Changing a nanobody one residue at a time against the maturation factor HypA

The target was the hydrogenase maturation factor HypA from an Archaeoglobi archaeon, possibly shown here as only one domain. HypA proteins help to deliver nickel to hydrogenase enzymes.

Target sequence: MHEYSVAYQIYETLKNVISEREDVKRVRKVSLEIGELTMINPEQLEFCFRAIISDDELMSSAELEIEMKKAEVECGRCGRIDEPIMGIFICPKCGGTLKISGGRDLIIKSVDLEVES

The binder was a nanobody, a single antibody domain of 122 residues that reaches its target mainly through three loops, CDR1, CDR2 and CDR3.

Starting nanobody sequence: QVQLVESGGGLVQAGASLRLSCAASGSTIIFKGSVMGWYRQAPGKQRELVAAINLVGDSTNYADSVKGRFTISRDRAKNMVYLQMNSLKPEDTAVYYCNFRVDFLGVRYDSWGQGTQVTVSS

Computed backbone of the complex, before any changes:
């Protein structure tokens, strides 16, 4: 459910964009940025994605590159919090409420293509 | 495919405020460089940009004619983009369209809503 469903959604999203081009020979690499708060396991995502693309002639040899992105966490009293939050939204220093920004997105950053001349 | 539905248009008096909403259907997956925005078209005129927001980083851009009066914002959890229109003038009368745009892999992809009418009377 988790990583497989996400991997399939990435595949479908890429397929929709790539299908608009007539000159694509193959996909060489897909680069993702994945927010830590998505709770996506990157190793599991890669295994699922590999399985999904194995039957697609354009994508079957594509590399998947994943960069995990941290959320920026701030306490109104203590300032920036650099410690891991791992689902706890209470300041470890003062017990106050944390403000969290970023870390919730999955972004297709780039795709390397081999194109026909 | 992104589908866009606008709401919040109407008839108001000059000086009033109005808030347009755009619901975008889609996944949490976005392309780097994705932009949502508002365009407007008055009768007999070409469609013009009003305001835009980058979906990565949330930077904004405004037409000069609306700076200081209009604010674009988004609610990531609801996949909503808003246009807060303050100090409305008769010149703001137009059909307002929500737009989603990406230029990725040399492919330019635009989606448009059906539009919502805003009429500002004197």
């Amino acid at each position: 459910m988790h990583e497989y469903s996400v991997a399939y959604q990435i595949y479908e999203t890429l397929k929709n964009v790539i299908s608009e081009r007539e000159d694509v020979k193959r996909v060489r690499k897909v680069s993702l940025e994945i927010g830590e708060l998505t709770m996506i396991n990157p190793e599991q995502l890669e295994f699922c994605f590999r399985a999904i693309i194995s039957d697609d002639e354009l994508m079957s040899s594509a590399e998947l590159e994943i960069e995990m992105k941290k959320a920026e966490v701030e306490c109104g009293r203590c300032g920036r919090i650099d410690e891991p939050i791992m689902g706890i939204f209470i300041c470890p220093k003062c017990g106050g409420t944390l403000k969290i920004s970023g870390g919730r997105d999955l972004i297709i950053k780039s795709v390397d293509l081999e194109v026909e001349s | 495919q992104v589908q866009l539905v606008e709401s919040g248009g109407g008839l108001v008096q000059a000086g009033a405020s109005l808030r347009l909403s755009c619901a975008a259907s889609g996944s949490t997956i976005i392309f780097k460089g994705s932009v949502m925005g508002w365009y407007r078209q008055a009768p007999g005129k070409q469609r013009e940009l009003v305001a835009a927001i980058n979906l990565v980083g949330d930077s904004t851009n405004y037409a000069d004619s609306v700076k200081g009066r209009f604010t674009i914002s988004r609610d990531r959890a609801k996949n909503m983009v808003y246009l807060q229109m303050n100090s409305l003038k008769p010149e703001d009368t137009a059909v307002y369209y929500c737009n989603f745009r990406v230029d990725f892999l040399g492919v330019r992809y635009d989606s448009w809503g059906q539009g919502t009418q805003v009429t500002v009377s004197s």

Both chains are numbered sequentially from their first residue, not by an antibody numbering scheme. Structures and outcomes alike were computed, not measured: each verdict is a model's own judgement of the interface, and whether any of these designs really binds is unknown.

The site on the target combined a helix with a neighbouring strand. The helix offered Gln9, Ile10, Thr13, Asn16, Val17, Ile18 and Glu20, with Arg21 in the loop just after it. The strand ran from Asp105 to Val111, with Leu113 beyond. It was therefore a largely greasy surface with charges around it: Asp105, Lys109, Glu20 and Arg21.

In the starting model, CDR1 of the nanobody lay against both elements. Binder Ile30 and Lys32 paired backbone to backbone with the target strand, while Ile29 and Phe31 pointed nonpolar side chains at the helix and strand. In CDR2, Val56 touched target Ile107, and the framework residue Arg76 formed a salt bridge with Asp105. CDR3 contributed Phe104, Leu105 and Val107. This was the first working design, and every mutation below was made on the best design up to that point.

The first design carried F104L, in CDR3. Phe104 had rested against target Ile108, Lys109, Ser110 and Val111. Flagging F104L: predicted to be probably looser than the working design, which therefore kept Phe104. The model could not settle where Leu104 sat. Leucine is nonpolar too, but smaller and without an aromatic ring, so the likely loss was the broad face that phenylalanine laid on the strand.

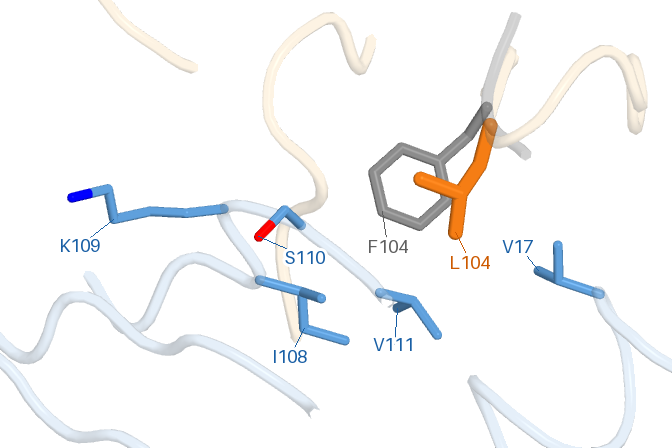
F104L, with the old side chain in gray, the new one in orange and target residues Val17, Ile108, Lys109, Ser110 and Val111 in blue. Each close-up shows one of several predicted models, with close polar atoms joined by dashes; the text goes by what most predictions agree on, which may be fewer bonds.

The second design carried I29L, in CDR1. Ile29 had touched Gln9 and Ile10 on the target helix and Leu106 and Ile108 on the strand. Once I29L was introduced, the binder was predicted to become neither tighter nor weaker, and Ile29 was retained. Leu29 met Ile10, Thr13 and Leu106 instead. The two side chains are equally large and equally nonpolar, which probably explains why one could stand in for the other.

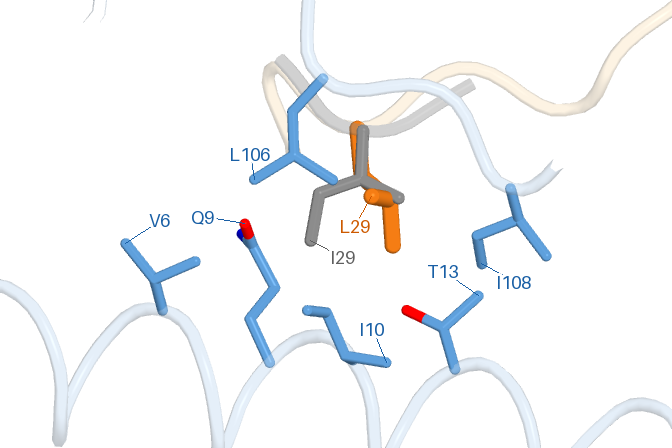
I29L beside target residues Val6, Gln9, Ile10, Thr13, Leu106 and Ile108.

Next came V107L, near the end of the CDR3 contact region. Val107 had sat against target Glu20 and Arg21, both charged. For the V107L variant, predicted affinity for the target was lower than that of the working design, and the mutation was dropped. Leu107 had no reliable position in the model. Leucine adds nonpolar bulk but nothing that can pair with a charge, which may be why the extra size brought no benefit here.

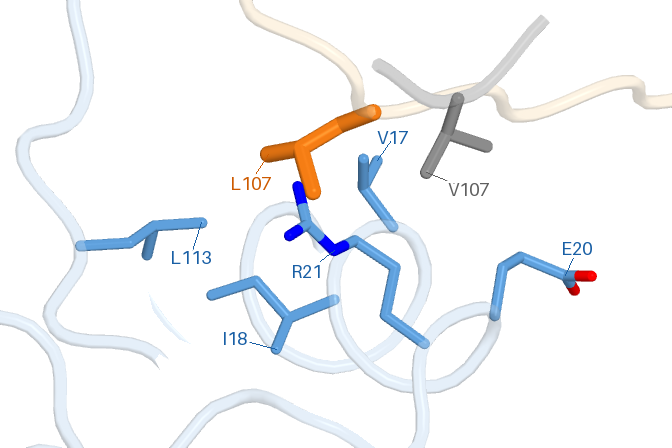
V107L beside target residues Val17, Ile18, Glu20, Arg21 and Leu113.

The fourth design carried T28P, at the start of CDR1. Thr28 had been a marginal residue, only grazing target Leu106. Against the target, the T28P variant was predicted to perform better than the working design, so Pro28 was carried forward. The new residue made only slight contact, with Gln9 and Leu106. Proline stiffens a backbone, but the contacts do not show whether that mattered, and they are too small to explain the gain themselves.

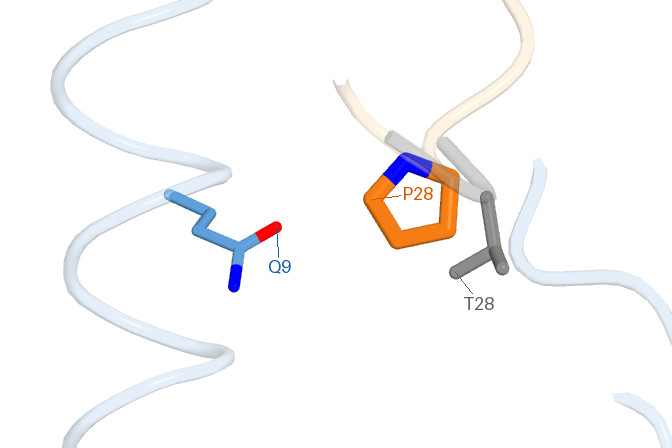
T28P beside target residue Gln9.

The same position was then changed again, with P28Y. Pro28 had only brushed Gln9 and Leu106. Flagging P28Y: predicted to be probably indistinguishable from the working design, which kept Pro28. Tyr28 lightly touched Gln9 alone. A large, flexible aromatic side chain thus did about as well as a small, rigid one, which suggests that proline's stiffness was not essential at this edge of the interface.

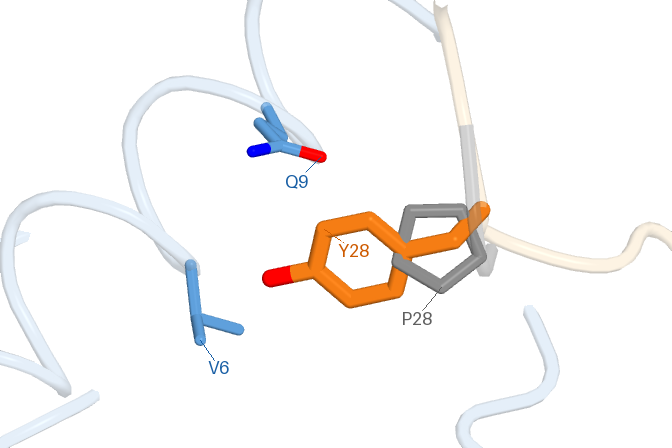
P28Y beside target residues Val6 and Gln9.

The sixth design carried F104W, replacing the CDR3 phenylalanine that lay along target residues Ile108 to Val111. Once F104W was introduced, the binder was predicted to become far weaker, and Phe104 stayed. The model gave Trp104 no dependable placement. Tryptophan keeps the aromatic character but is considerably larger, so the likeliest reading is that the space beside the strand did not suit the added bulk.

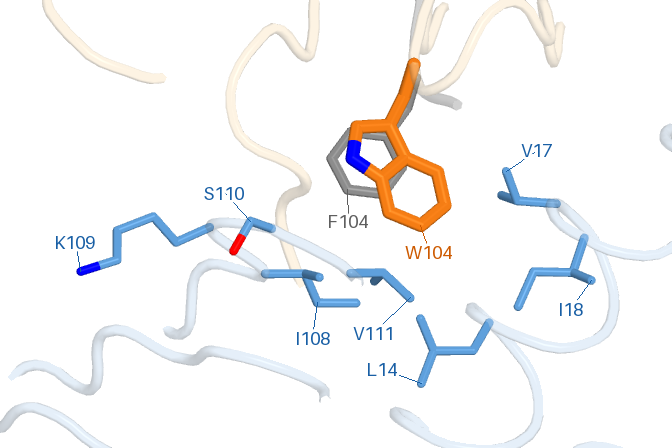
F104W beside target residues Leu14, Val17, Ile18, Ile108, Lys109, Ser110 and Val111.

The next mutation, F104Y, was the subtlest at this position: tyrosine is phenylalanine with one added hydroxyl group. The residue being replaced still touched Ile108, Lys109, Ser110 and Val111. For the F104Y variant, predicted affinity was lower than for the working design, and it was not kept. Tyr104 could not be placed with confidence either. With the ring itself preserved, the polar hydroxyl is the natural suspect, since it would be costly to bury against nonpolar neighbours.

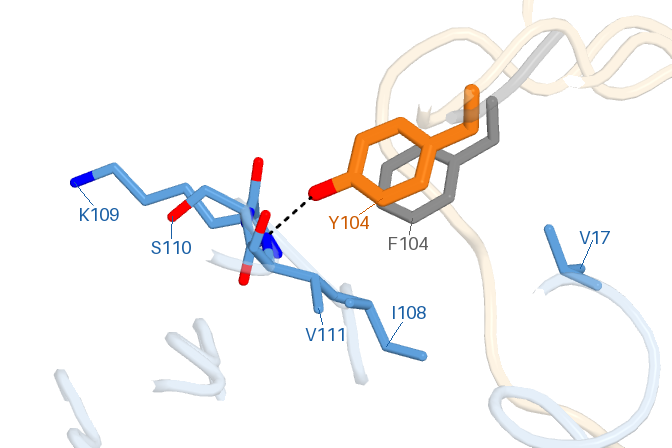
F104Y beside target residues Val17, Ile108, Lys109, Ser110 and Val111.

The eighth design carried F104S, which exchanged the same large ring, and its contacts along the strand, for a very small polar side chain. Against the target, the F104S variant was predicted to perform worse than the working design, and Phe104 remained. Ser104 made only faint contact with Val17. Elsewhere, binder Phe31 gained Leu14, while Ile30 lost Asp105 and Leu105 lost Leu113. Serine is probably too small and too polar to replace the nonpolar surface that was removed.

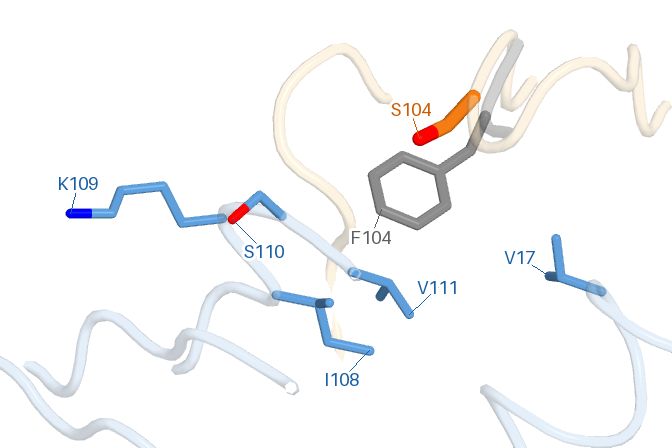
F104S beside target residues Val17, Ile108, Lys109, Ser110 and Val111.

Attention moved to CDR1 with F31Y. Phe31 had been in contact with target Thr13 and Val17 on the helix and Ile108 on the strand. Flagging F31Y: predicted to be probably far looser than the working design, so Phe31 was kept. The model was unsure where Tyr31 went. Here too the only chemical difference was a hydroxyl, and a polar group between nonpolar side chains such as Val17 and Ile108 is a plausible cause.

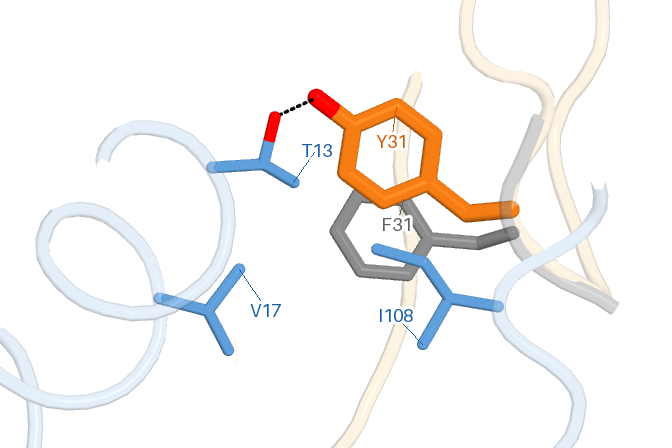
F31Y beside target residues Thr13, Val17 and Ile108.

The tenth design carried L55I, in CDR2. Leu55 had sat at the margin, with a slight touch on target Asp105. Once L55I was introduced, the binder was predicted to become neither tighter nor weaker, and Leu55 was retained. Ile55 had no lasting contact with the target, while binder Ile29 picked up Thr13. The slight touch on Asp105 was apparently worth little, and the swap kept both size and polarity nearly unchanged.

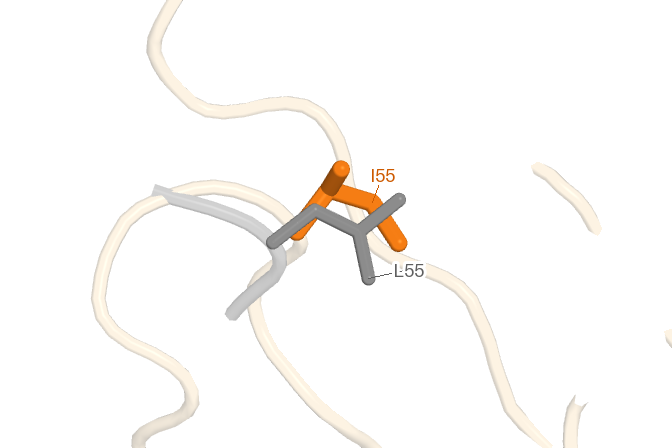
L55I, at a position with no target residue close enough to be drawn.

Then came I29T, in CDR1, where Ile29 bridged Gln9 and Ile10 on the helix and Leu106 and Ile108 on the strand. For the I29T variant, predicted affinity was lower than for the working design, which kept Ile29. Thr29 still reached Leu106 and Ile108 but no longer met Gln9 or Ile10. Threonine is smaller and carries a hydroxyl, so it probably offered this nonpolar patch less than isoleucine or leucine could.

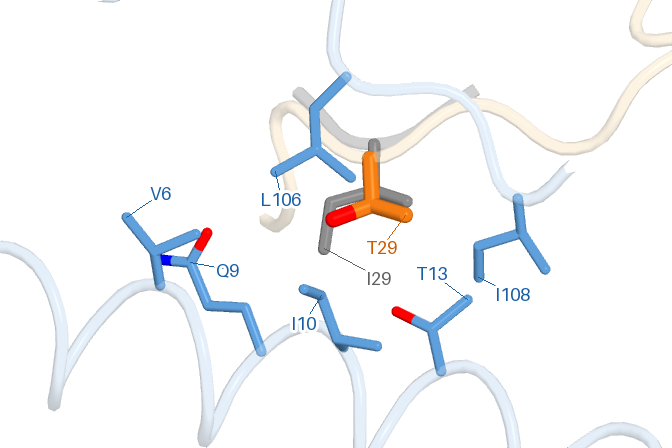
I29T beside target residues Val6, Gln9, Ile10, Thr13, Leu106 and Ile108.

The twelfth design carried K32V, also in CDR1. Lys32 paired through its backbone with target Ile108, and it also contacted Lys109. Against the target, the K32V variant was predicted to perform worse than the working design, and Lys32 stayed. Val32 kept both the backbone pairing and the contact with Lys109, so the listed contacts do not explain the loss. Removing a positive charge beside another lysine might even have been expected to help.

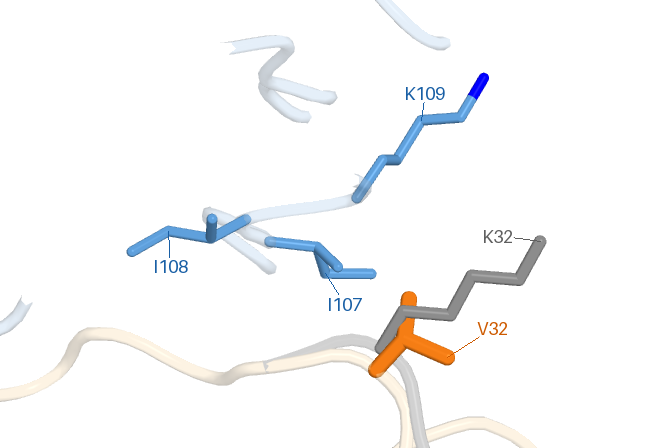
K32V beside target residues Ile107, Ile108 and Lys109.

The next mutation was F31I, at the CDR1 position where phenylalanine touched target Thr13, Val17 and Ile108. Flagging F31I: predicted to be probably far tighter than the working design, so Ile31 was carried forward alongside Pro28. Curiously, Ile31 had fewer listed contacts, with only Thr13 remaining. Counting neighbours would have pointed the other way. A smaller side chain that is still fully nonpolar may simply have fitted better between helix and strand.

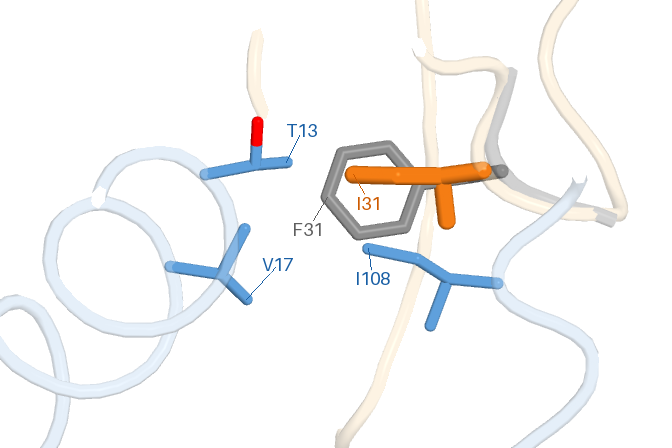
F31I beside target residues Thr13, Val17 and Ile108.

The fourteenth design carried F104V. In the updated working design, Phe104 touched Val17, Ile108 and Val111. Once F104V was introduced, the binder was predicted to become far weaker, and Phe104 was kept. Val104 reached only Val17, although binder Ile31 gained Ile108. Valine is nonpolar but much smaller, so lost surface is the likely cause. Size cannot be everything, though, because the still smaller serine had looked less damaging, albeit before F31I was in place.

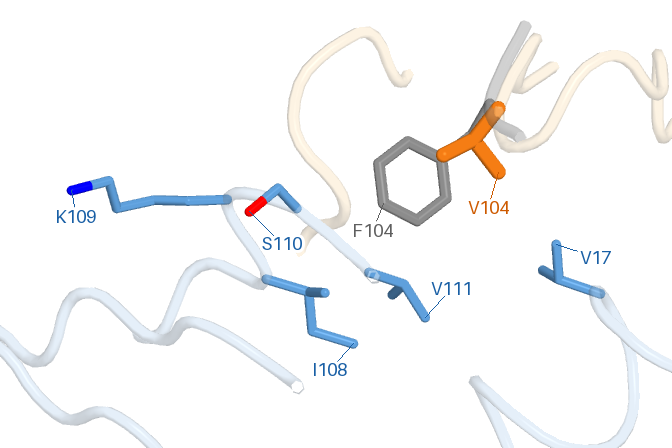
F104V beside target residues Val17, Ile108, Lys109, Ser110 and Val111.

Next was L105I, in CDR3. Leu105 had touched target Val17, Val111 and Leu113, and its backbone hydrogen-bonded to Arg21. For the L105I variant, predicted affinity was higher than for the working design, so Ile105 joined Pro28 and Ile31. The backbone bond to Arg21 persisted, and the side chain now met Val17, Ile18, Arg21 and Leu113. The two residues match in size and polarity, so the branched shape of isoleucine probably suited this nonpolar pocket better.

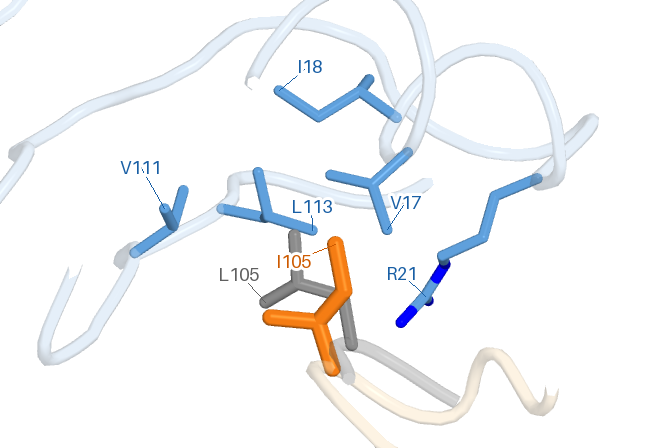
L105I beside target residues Val17, Ile18, Arg21, Val111 and Leu113.

The sixteenth design carried V107R. Val107 now touched Val17 as well as Glu20 and Arg21. Against the target, the V107R variant was predicted to perform on par with the working design, which kept Val107. Arg107 formed a salt bridge with Glu20 and a hydrogen bond to its backbone, and still touched Arg21. Binder Tyr109 bonded to the backbone of Val17 and touched its side chain, and Ile31 gained Ile108, but Phe104 lost Lys109. The attraction to Glu20 was perhaps offset by placing arginine near the like-charged Arg21.

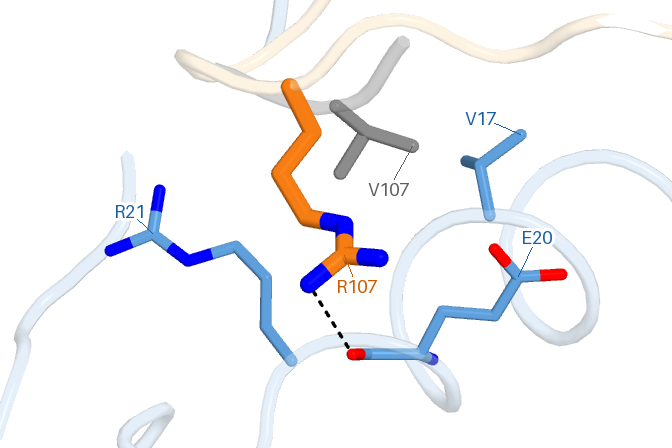
V107R beside target residues Val17, Glu20 and Arg21.

Then came L55F, back in CDR2, where Leu55 only skimmed Asp105. Flagging L55F: predicted to be probably looser than the working design, so Leu55 stayed. Phe55 made the same slight contact with Asp105 and nothing more. A larger nonpolar ring next to an acidic residue had little to gain, though the contacts do not show what was lost.

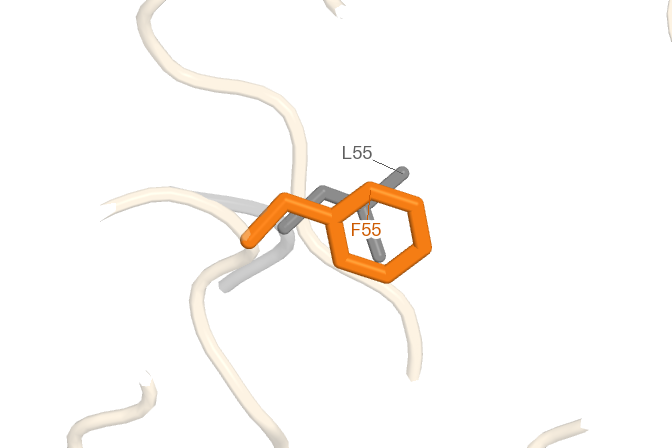
L55F, at a position with no target residue close enough to be drawn.

The eighteenth design carried I31V, trimming the CDR1 isoleucine that touched Thr13. Once I31V was introduced, the binder was predicted to become weaker, and Ile31 was kept. Val31 made only light contact with Thr13 and Ile108. Valine is one carbon shorter and otherwise similar, so the likely shortfall was nonpolar bulk.

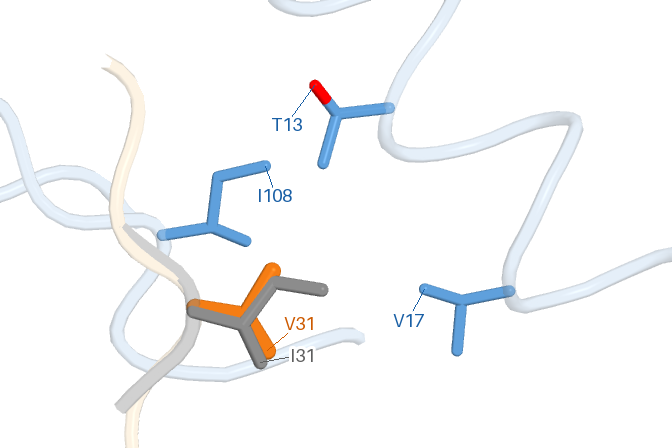
I31V beside target residues Thr13, Val17 and Ile108.

The last design carried I105W, in CDR3, where Ile105 touched Val17, Ile18, Arg21 and Leu113 and held Arg21 through its backbone. For the I105W variant, predicted affinity was far lower than for the working design, and Ile105 stayed. The backbone bond to Arg21 survived, but the side chain now met only Val111, and Phe104 lost Ile108 and Lys109. Tryptophan was probably too large for this site.

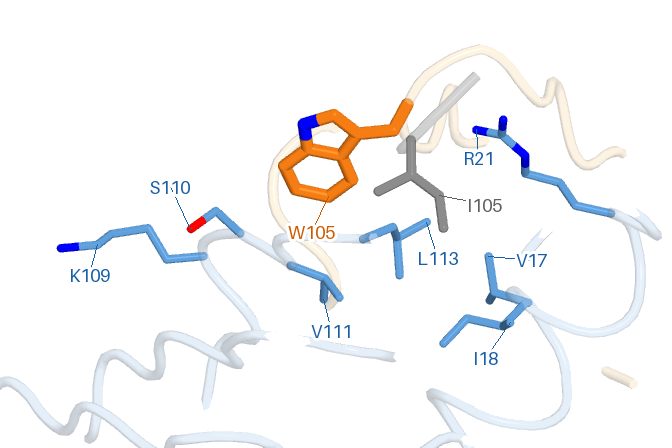
I105W beside target residues Val17, Ile18, Arg21, Lys109, Ser110, Val111 and Leu113.

The overall best design was therefore the starting nanobody with T28P, F31I and L105I, predicted to be far tighter than the start. Its modelled interface deserves only moderate confidence.

Final nanobody sequence: QVQLVESGGGLVQAGASLRLSCAASGSPIIIKGSVMGWYRQAPGKQRELVAAINLVGDSTNYADSVKGRFTISRDRAKNMVYLQMNSLKPEDTAVYYCNFRVDFIGVRYDSWGQGTQVTVSS

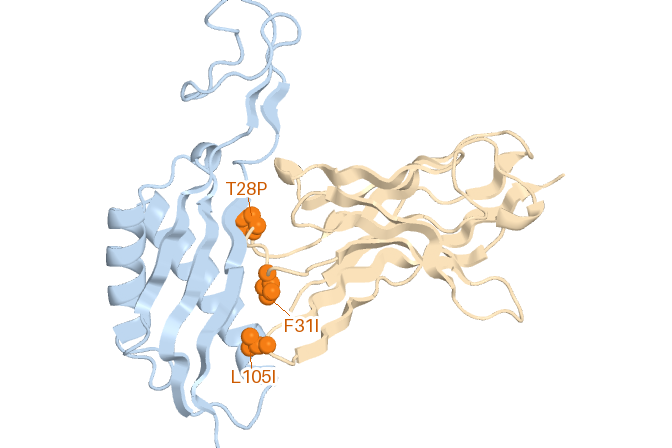
The whole final complex, with the target in pale blue, the binder in pale orange and the three changed side chains, at positions 28, 31 and 105, as orange spheres.

Taken together, the predictions favor a binder that lays nonpolar side chains of the right size across the target's helix and strand. Position 104 wants phenylalanine: leucine, valine, serine, tyrosine and tryptophan were all predicted to be worse, so both the ring and its size seem to matter. Position 31 favors isoleucine, with valine and phenylalanine less good and tyrosine poor. Position 105 favors isoleucine over leucine, and tryptophan should be avoided. Position 29 accepts isoleucine or leucine but not the more polar threonine.

At the edges, the rules are looser. Position 28 did better with proline than with threonine, yet tyrosine matched proline, so no single property explains it. Position 107 tolerated valine or arginine near Glu20 and Arg21, but not leucine. Position 55 accepted leucine or isoleucine, not phenylalanine. Lysine is favored over valine at position 32, for reasons the contacts leave open. The backbone pairing of Ile30 and Lys32 with the strand, and the salt bridge from Arg76 to Asp105, persisted in the final model; neither Ile30 nor Arg76 was mutated, so their worth is untested.

The broader lesson is to match size and polarity before counting contacts. The largest predicted gain, F31I, came with fewer listed neighbours, and the three kept mutations were each judged on top of the previous ones, so their separate effects in the starting nanobody remain unknown.